# Fitting a helical minibinder to an acidic thioredoxin surface

How can a helix grip a surface that mixes carboxylates, exposed loop backbone and hydrophobic side chains? Each calls for a different partner, and any polar group stripped of water needs compensation. That is the problem at this site on a thiol reductase thioredoxin from Comamonadaceae.

Target sequence: MSHSLTDPDLLALLSDTLNGAAAPAGAAGAVICLCAQWCGTCREFATGFQQAAQAHPGLVFRWVDVEDESAAVGDLDVETFPTLVIGAADGGVRFAGPVLPQAAQIPRLLKSLGL

Starting minibinder, 94 residues: SEREEVMRRIRRLEQRARWLIMRIHETNNPEFAELNERRIEQLRLLLEQFRNKKEQIDHVKDPEELQELVAEIRPFLAEREAEIDAIRAILRAQ

Here is the predicted structure of the unmutated complex.
Amino acid sequence: MSHSLTDPDLLALLSDTLNGAAAPAGAAGAVICLCAQWCGTCREFATGFQQAAQAHPGLVFRWVDVEDESAAVGDLDVETFPTLVIGAADGGVRFAGPVLPQAAQIPRLLKSLGL
Amino acid sequence: SEREEVMRRIRRLEQRARWLIMRIHETNNPEFAELNERRIEQLRLLLEQFRNKKEQIDHVKDPEELQELVAEIRPFLAEREAEIDAIRAILRAQ
Repeated sequence: MSHSLTDPDLLALLSDTLNGAAAPAGAAGAVICLCAQWCGTCREFATGFQQAAQAHPGLVFRWVDVEDESAAVGDLDVETFPTLVIGAADGGVRFAGPVLPQAAQIPRLLKSLGL
Repeated sequence: SEREEVMRRIRRLEQRARWLIMRIHETNNPEFAELNERRIEQLRLLLEQFRNKKEQIDHVKDPEELQELVAEIRPFLAEREAEIDAIRAILRAQ
């Protein structure tokens, strides 16, 4: 990820996700995966992403297909999939970057980020 | 601003081109391998053209000169976008 955590497109993505219809009331933060349907590592990661969402009902989990939802991605430089954007409702984006397509990546990151 | 708007449009087209290259590599469809390699070369040429246009825009300081440059670049971008759209449609049909 070639962008700083204060990148306006990252902040907009986080804000749109936290204010979305699927967001639980009073969500503490969001976990956003940027992916493409044709990408094998995205398919590997999908189950772990869903499991993490079920384990963290206080967070908004959003799967973004970059081709179908290109407006949400804006001009973010997404060179590798899967890419996670993680942020807090009260503190902005705390992580943005590529991750290994492993289920353990999400709970490990959330613990590290205080979420 | 007009500079920010055209730069955003160029960067979005670059990203779309890069994603199509990734798509070809990830799908690795043997039935269309030779044609898809030619499509990769076409997409790489587009990326070089986009980089060159961004450099031109970056070097222009005069607002009137910028307006003239952007007016030249807009039809170029529309044509390149149509090429990207056509490649995407072909790849989705494979």

All structures and binding effects here come from computation, not experiment. Each mutant is built on and compared with the reference, the best design so far. Residues belong to the binder unless labelled as the target's.

## 1. W19V, R23V, R88N

On helix 1, W19 rests against target V66, V73 and F81 and hydrogen-bonds to the target V78 backbone. R23 lies on target W38 and pairs with target E67, while R88, on helix 3, grazes target E67 and D68.

The mutant underperforms badly in silico, with no reliable docking. Valine probably cannot replace either large side chain, though the effects are inseparable.

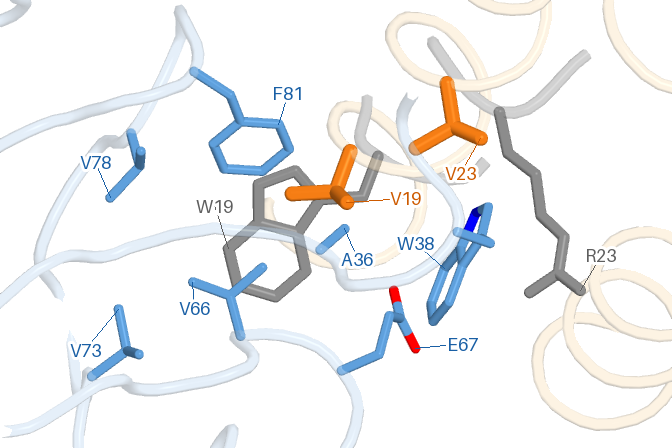
W19V and R23V near target W38, V66, E67 and F81, with old side chains gray, new ones orange and target residues blue. The close-ups each come from a single predicted structure, whose polar contacts are dashed; a bond that most other predictions lack is treated as absent in the text.

## 2. R12M, I90E

R12, on helix 1, touches target G74 and hydrogen-bonds to the backbone of target S70 and G74. I90, on helix 3, has no lasting target contact.

The modelled interaction gets much stronger, and this mutant becomes the reference. M12 lies against target G74 and D75, and R88 gains packing and a backbone hydrogen bond with target E67. A flexible, uncharged chain may suit the exposed surface at glycine, although I90E could contribute.

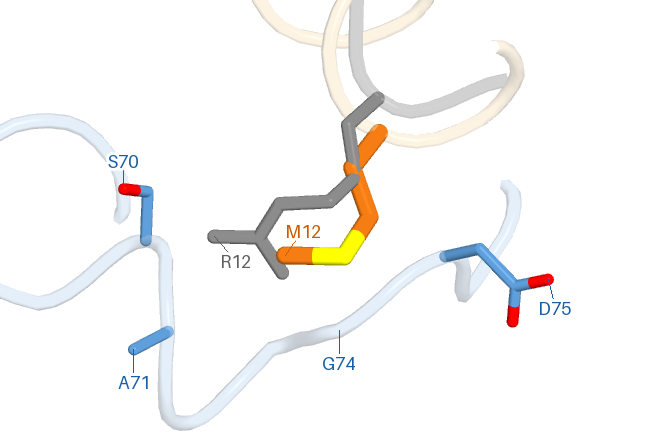
R12M beside target S70, G74 and D75.

## 3. Q15K, R16F

Midway along helix 1, Q15 brushes target L76, D77 and V78, and R16 leans on target S70.

This mutant is expected to be a much weaker binder. K15 hydrogen-bonds to the backbone of target G74 and L76, but F16 scarcely reaches target S70, and R8, R11 and M12 each lose a contact. The new bonds may come at the expense of the helix's seating.

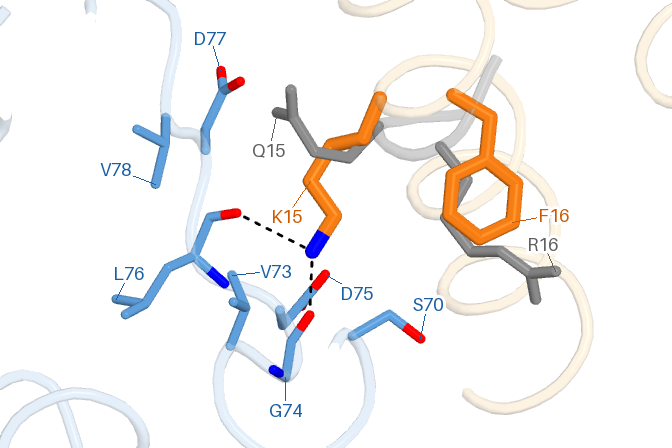
Q15K and R16F near target S70, G74 and L76.

## 4. R8G, Q15E

R8, early in helix 1, forms salt bridges with target D9 and D75. Q15 sits lightly against target L76 to V78.

The pair underperforms by a wide margin in silico, and no dependable complex emerges. Removing a cation and adding an anion plausibly works against this acidic patch, and glycine may also loosen the helix.

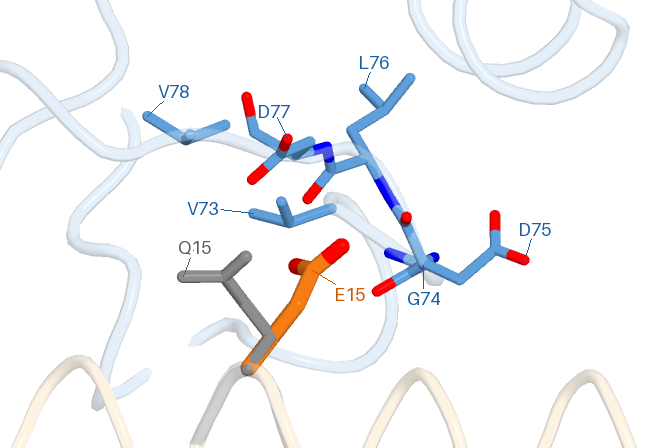
Q15E near target D75, L76 and D77, with the mutant overlaid on the reference pose.

## 5. Q15N, R39F, I40L

Q15 only skims the target loop around L76. R39 and I40, on helix 2, make no persistent target contact.

The mutant outperforms the reference in silico and replaces it. N15 hydrogen-bonds to the target L76 backbone, while R88 loses its backbone bond to target E67. The shorter amide may fit without crowding, but the helix 2 changes could also matter.

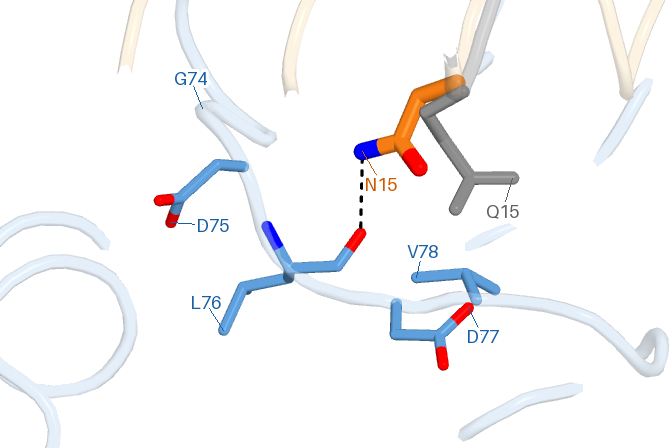
Q15N beside target L76, D77 and V78.

## 6. M12K, E26D

M12 covers target G74 and D75. E26, late in helix 1, rests on target W38.

The modelled interaction weakens sharply. Both replacements keep those contacts, and D26 adds a hydrogen bond to the target G40 backbone, but R16 and R88 lose packing. Burying lysine's charge may be costly; the contacts alone do not explain so large a drop.

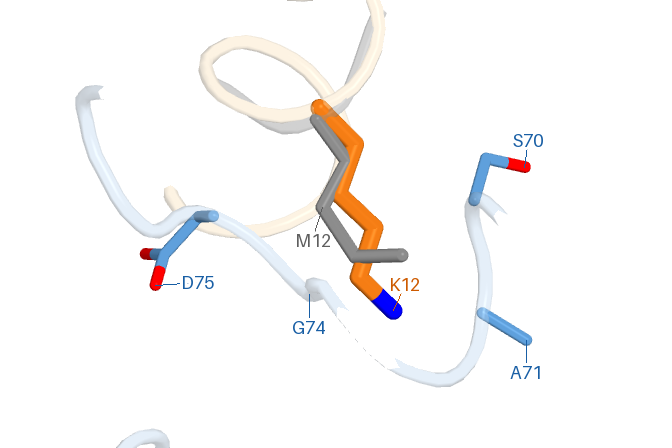
M12K beside target G74 and D75.

## 7. N15E, R23L

N15 bonds to the target L76 backbone, and R23 bridges target W38 and E67.

A far weaker binder is expected, with no trustworthy pose. Glutamate cannot donate a hydrogen bond and would sit near target D75 and D77, while leucine offers target E67 no polar partner. Either could be responsible.

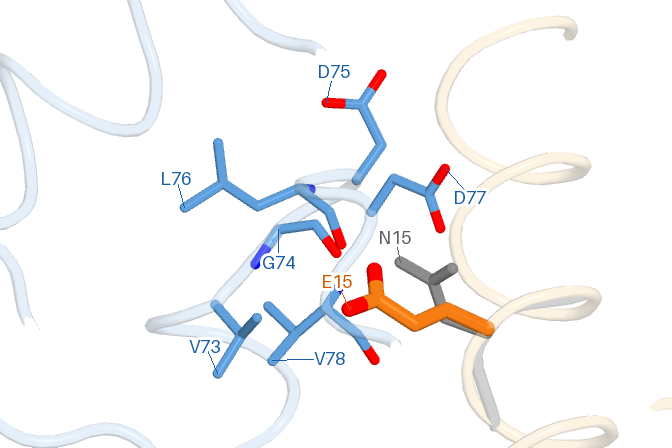
N15E near target D75, L76 and D77, superimposed on the reference pose.

## 8. N15R, E26A, Q56N

N15 holds the target L76 backbone, E26 touches target W38, and Q56, on helix 2, has no steady partner on the target.

In silico, the mutant underperforms heavily. R15 bonds to the backbone of target G74 and L76 and pairs with target D75, and A26 still touches target W38. However, R11 and M12 lose their packing, suggesting that the long arginine displaces its neighbours.

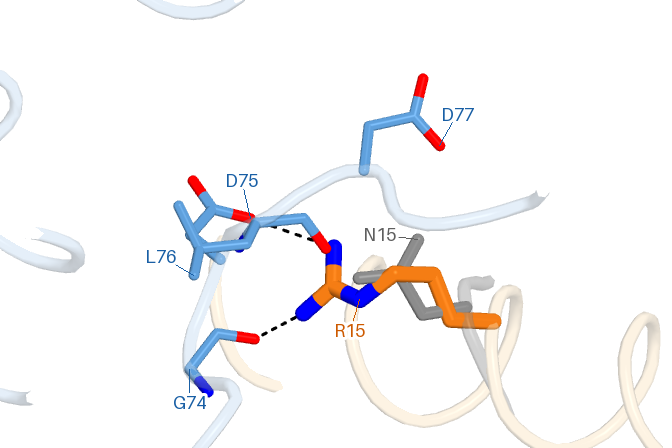
N15R beside target G74, D75 and L76.

## 9. L20Q, R23Y, R88E

All three positions face target E67. L20 on helix 1 grazes it, R23 pairs with it while touching target W38, and R88 forms salt bridges with it and target D68.

The modelled interaction gets far weaker, and the binder's placement is uncertain. Losing two cations and adding a carboxylate here probably creates repulsion.

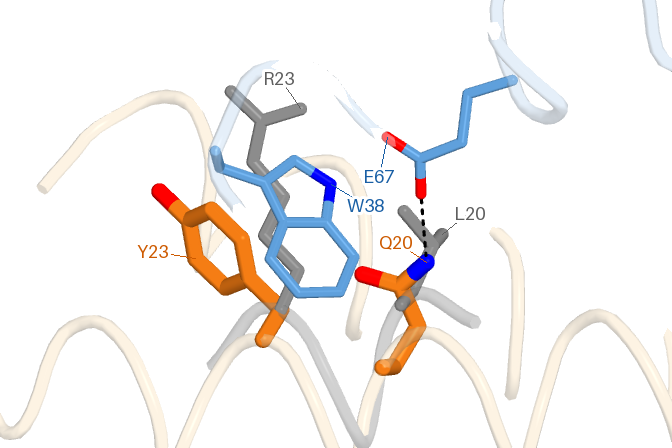
R23Y and L20Q near target W38 and E67.

## 10. N15F, R16F

N15 supplies a hydrogen bond to the target L76 backbone, and R16 lies against target S70.

This mutant is expected to bind much more weakly and finds no convincing pose. Two rigid rings may crowd this polar stretch, and neither can donate a hydrogen bond.

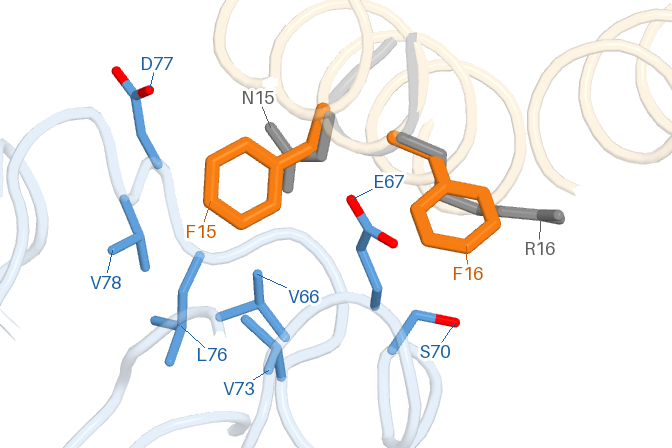
N15F and R16F near target S70, V73 and L76, overlaid on the reference pose.

## 11. M12A, N15V

M12 spans target G74 and D75, next to N15 and its bond to the target L76 backbone.

The mutant underperforms severely in silico. A12 touches only target D75, and V15 meets target D77 without a hydrogen bond. R9 and R18 gain salt bridges to target D75 and E79, but R11 and R16 lose their contacts. The smaller nonpolar pair seems to let the helix settle less favorably.

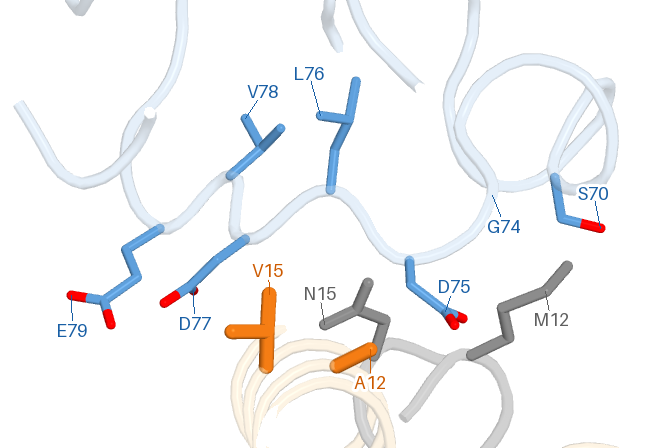
N15V and M12A along target G74 to D77.

## 12. R8Y, R23L

R8 pairs with target D9 and D75. At the other end of the interface, R23 engages target W38 and E67.

The modelled interaction becomes much weaker, with no well-defined complex. Removing salt bridges at both ends probably leaves too little to orient the helix.

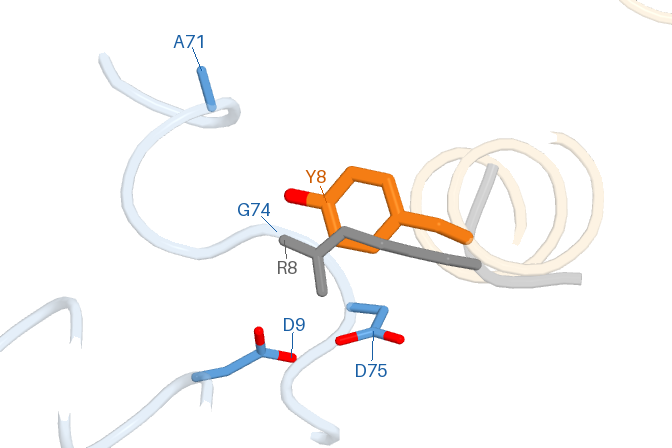
R8Y near target D9 and D75.

## 13. M12A, R23Q

M12 sits on target G74 and D75, and R23 combines packing on target W38 with a salt bridge to target E67.

The expected result is a far weaker binder. A12 hardly reaches its partners, and Q23 keeps target W38 but misses target E67. Both losses plausibly contribute.

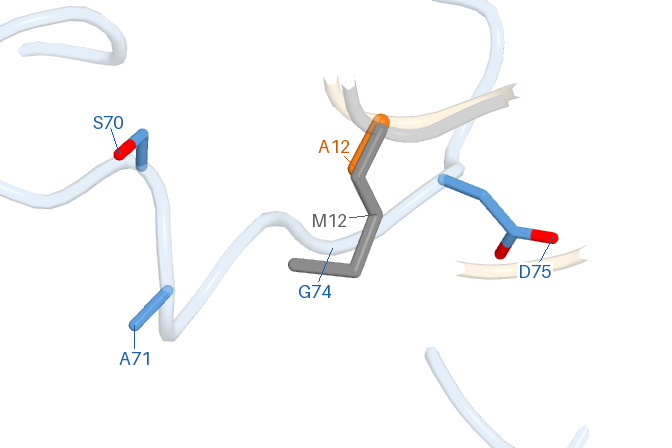
M12A near target G74 and D75.

## 14. R23H, R88K

Both arginines form salt bridges with target E67. R23 also touches target W38, and R88 also pairs with target D68.

The modelled interaction gets stronger, making this the new reference. H23 fits against target W38 and E67 and hydrogen-bonds to the latter, while K88 bonds to the target E67 backbone. Histidine's compact, polar ring may serve both partners well enough to outweigh the lost salt bridges, though neither change is tested alone.

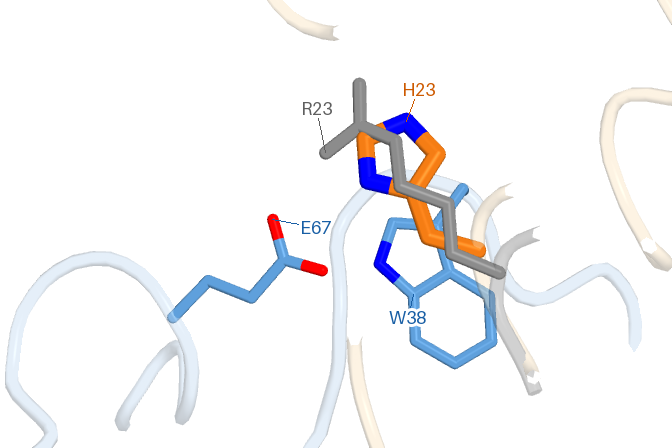
R23H beside target W38 and E67.

## 15. M12A, N15V, K88R

M12 packs against target G74 and D75. N15 and K88 bond to the backbone of target L76 and E67, respectively.

The mutant underperforms in silico. R88 keeps the backbone bond and adds a salt bridge to target D68, and R18 gains one to target D77. Yet A12 misses target G74, and V15 only packs along the loop. As in mutant 11, extra ion pairs apparently cannot repay these losses.

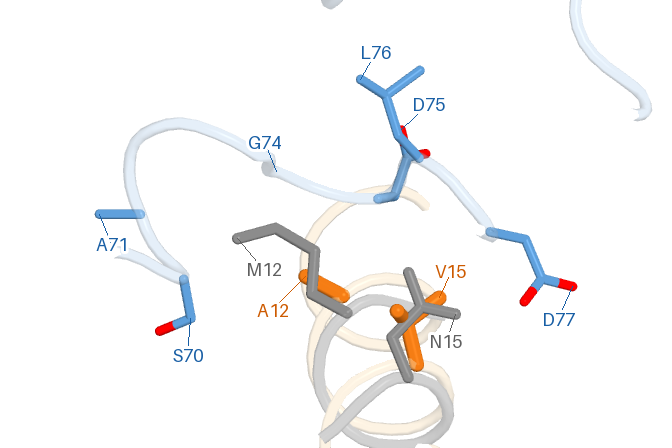
N15V and M12A near target G74, D75 and L76.

## 16. R8F, L20S

R8 ties together target D9 and D75, whereas L20 just brushes target E67.

This mutant is expected to be a weaker binder. F8 lies on target G74 and D75 and S20 still grazes target E67, but H23 loses that partner. Packing probably cannot substitute for the charge at position 8, though L20S may share the cost.

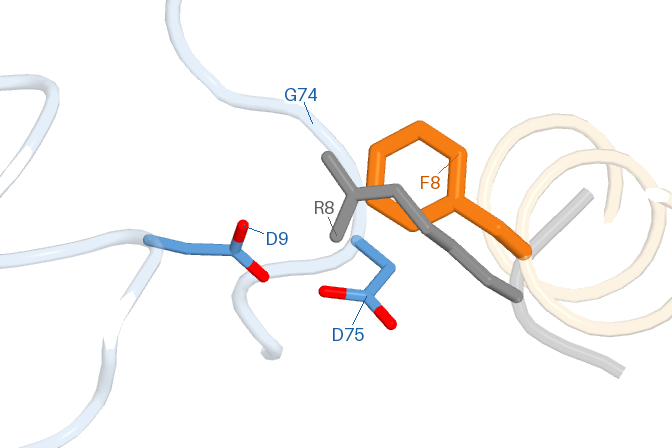
R8F near target D9, G74 and D75.

## 17. R8A, R92Y

R8 pairs with target D9 and D75, and R92, on helix 3, with target D65, E67 and D68.

The modelled interaction gets weaker. A8 barely reaches target D75, while Y92 touches target Q37 and hydrogen-bonds to target E67. Neutral contacts seem a poor trade for cations at these two acidic clusters.

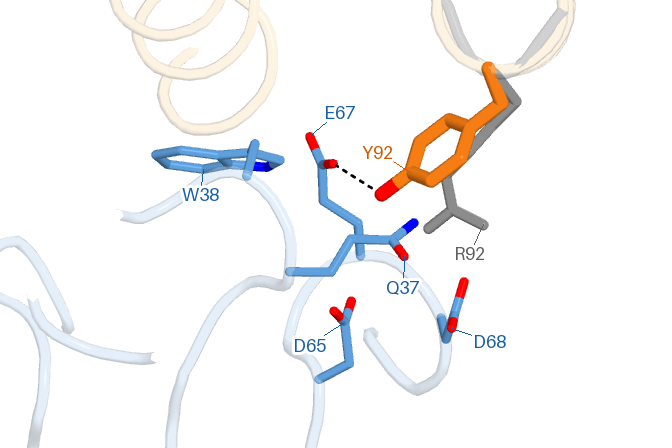
R92Y near target Q37, D65, E67 and D68.

## 18. M12R, N15K, H23R

M12 rests on target G74 and D75, N15 bonds to the target L76 backbone, and H23 contacts target W38 and E67.

The mutant underperforms markedly in silico. R12 and R23 form salt bridges with target D75 and E67, and K15 bonds to the target backbone, but R8 loses target D9 and R11 loses packing. The added cations may crowd those already in place.

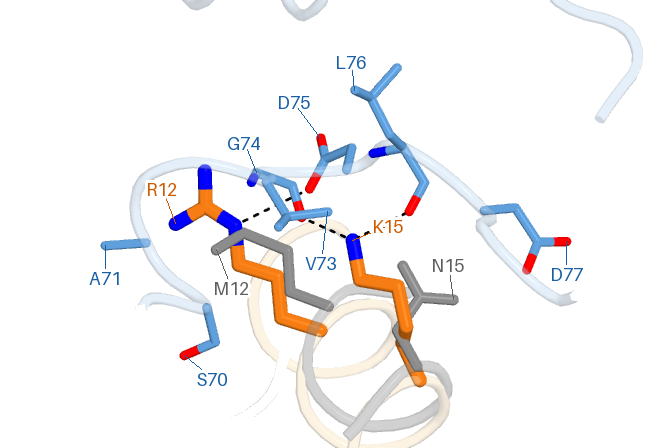
N15K and M12R near target G74, D75 and L76.

## 19. T27N, K88M

T27, on helix 1, grazes target W38, and K88 donates a hydrogen bond to the target E67 backbone.

A much weaker binder is expected. The pose shifts, neither new residue holds a steady contact, and H23 loses its packing on target E67. Methionine cannot replace lysine's hydrogen bond, which may help position helix 3, although T27N could also contribute.

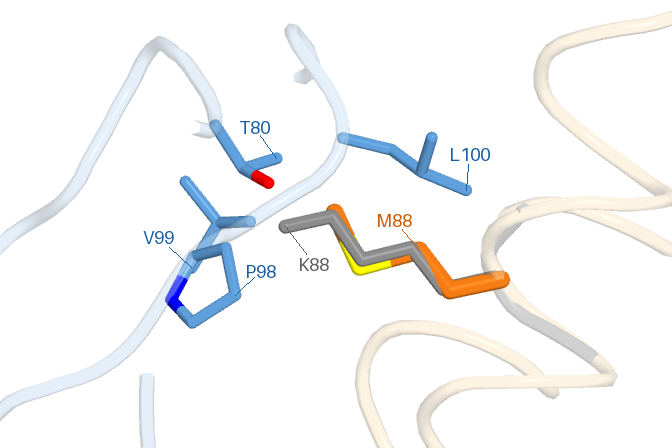
K88M with target T80, P98, V99 and L100, the old binder superimposed on the new pose.

## What this target wants

Mutant 14 is the best design overall, carrying R12M, Q15N, R23H, R39F, I40L, R88K and I90E. It is expected to be a much stronger binder than the start, and its interface is predicted with confidence.

Final sequence: SEREEVMRRIRMLENRARWLIMHIHETNNPEFAELNERFLEQLRLLLEQFRNKKEQIDHVKDPEELQELVAEIRPFLAEREAEIDAIKAELRAQ

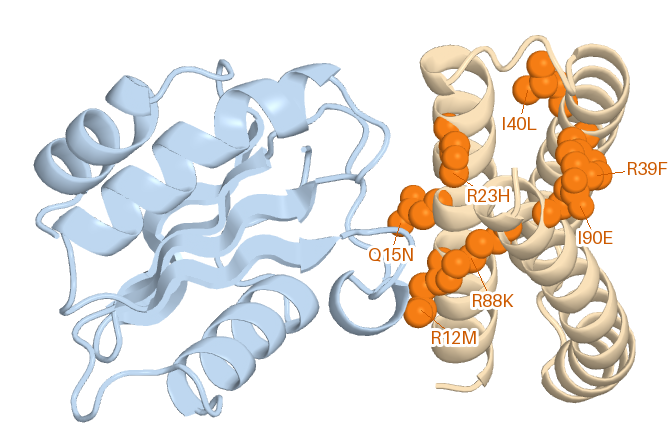
The final complex, with the target pale blue, the binder pale orange and side chains that differ from the start as orange spheres.

The predictions favor a helix with a hydrophobic centre and well-placed charges at the edges. W19 covers target V66, V73 and F81, M22 meets target W38 and F81, and E26 also touches target W38. Cations suit the acidic flanks: R8 for target D9 and D75, R11 for target D75, and R92 for target D65, E67 and D68.

Elsewhere, fit appears to matter more than charge. The favored residues are methionine at 12 over target G74, a short amide at 15 for the target L76 backbone, histidine at 23 against target W38 and E67, and a donor such as lysine at 88. R16 keeps contact with target S70.

The predictions discourage removing R8, putting alanine or a cation at 12, placing charged or nonpolar side chains at 15, and leaving target E67 without a polar partner at 23. Since every mutant combines changes, these preferences are inferences from recurring patterns.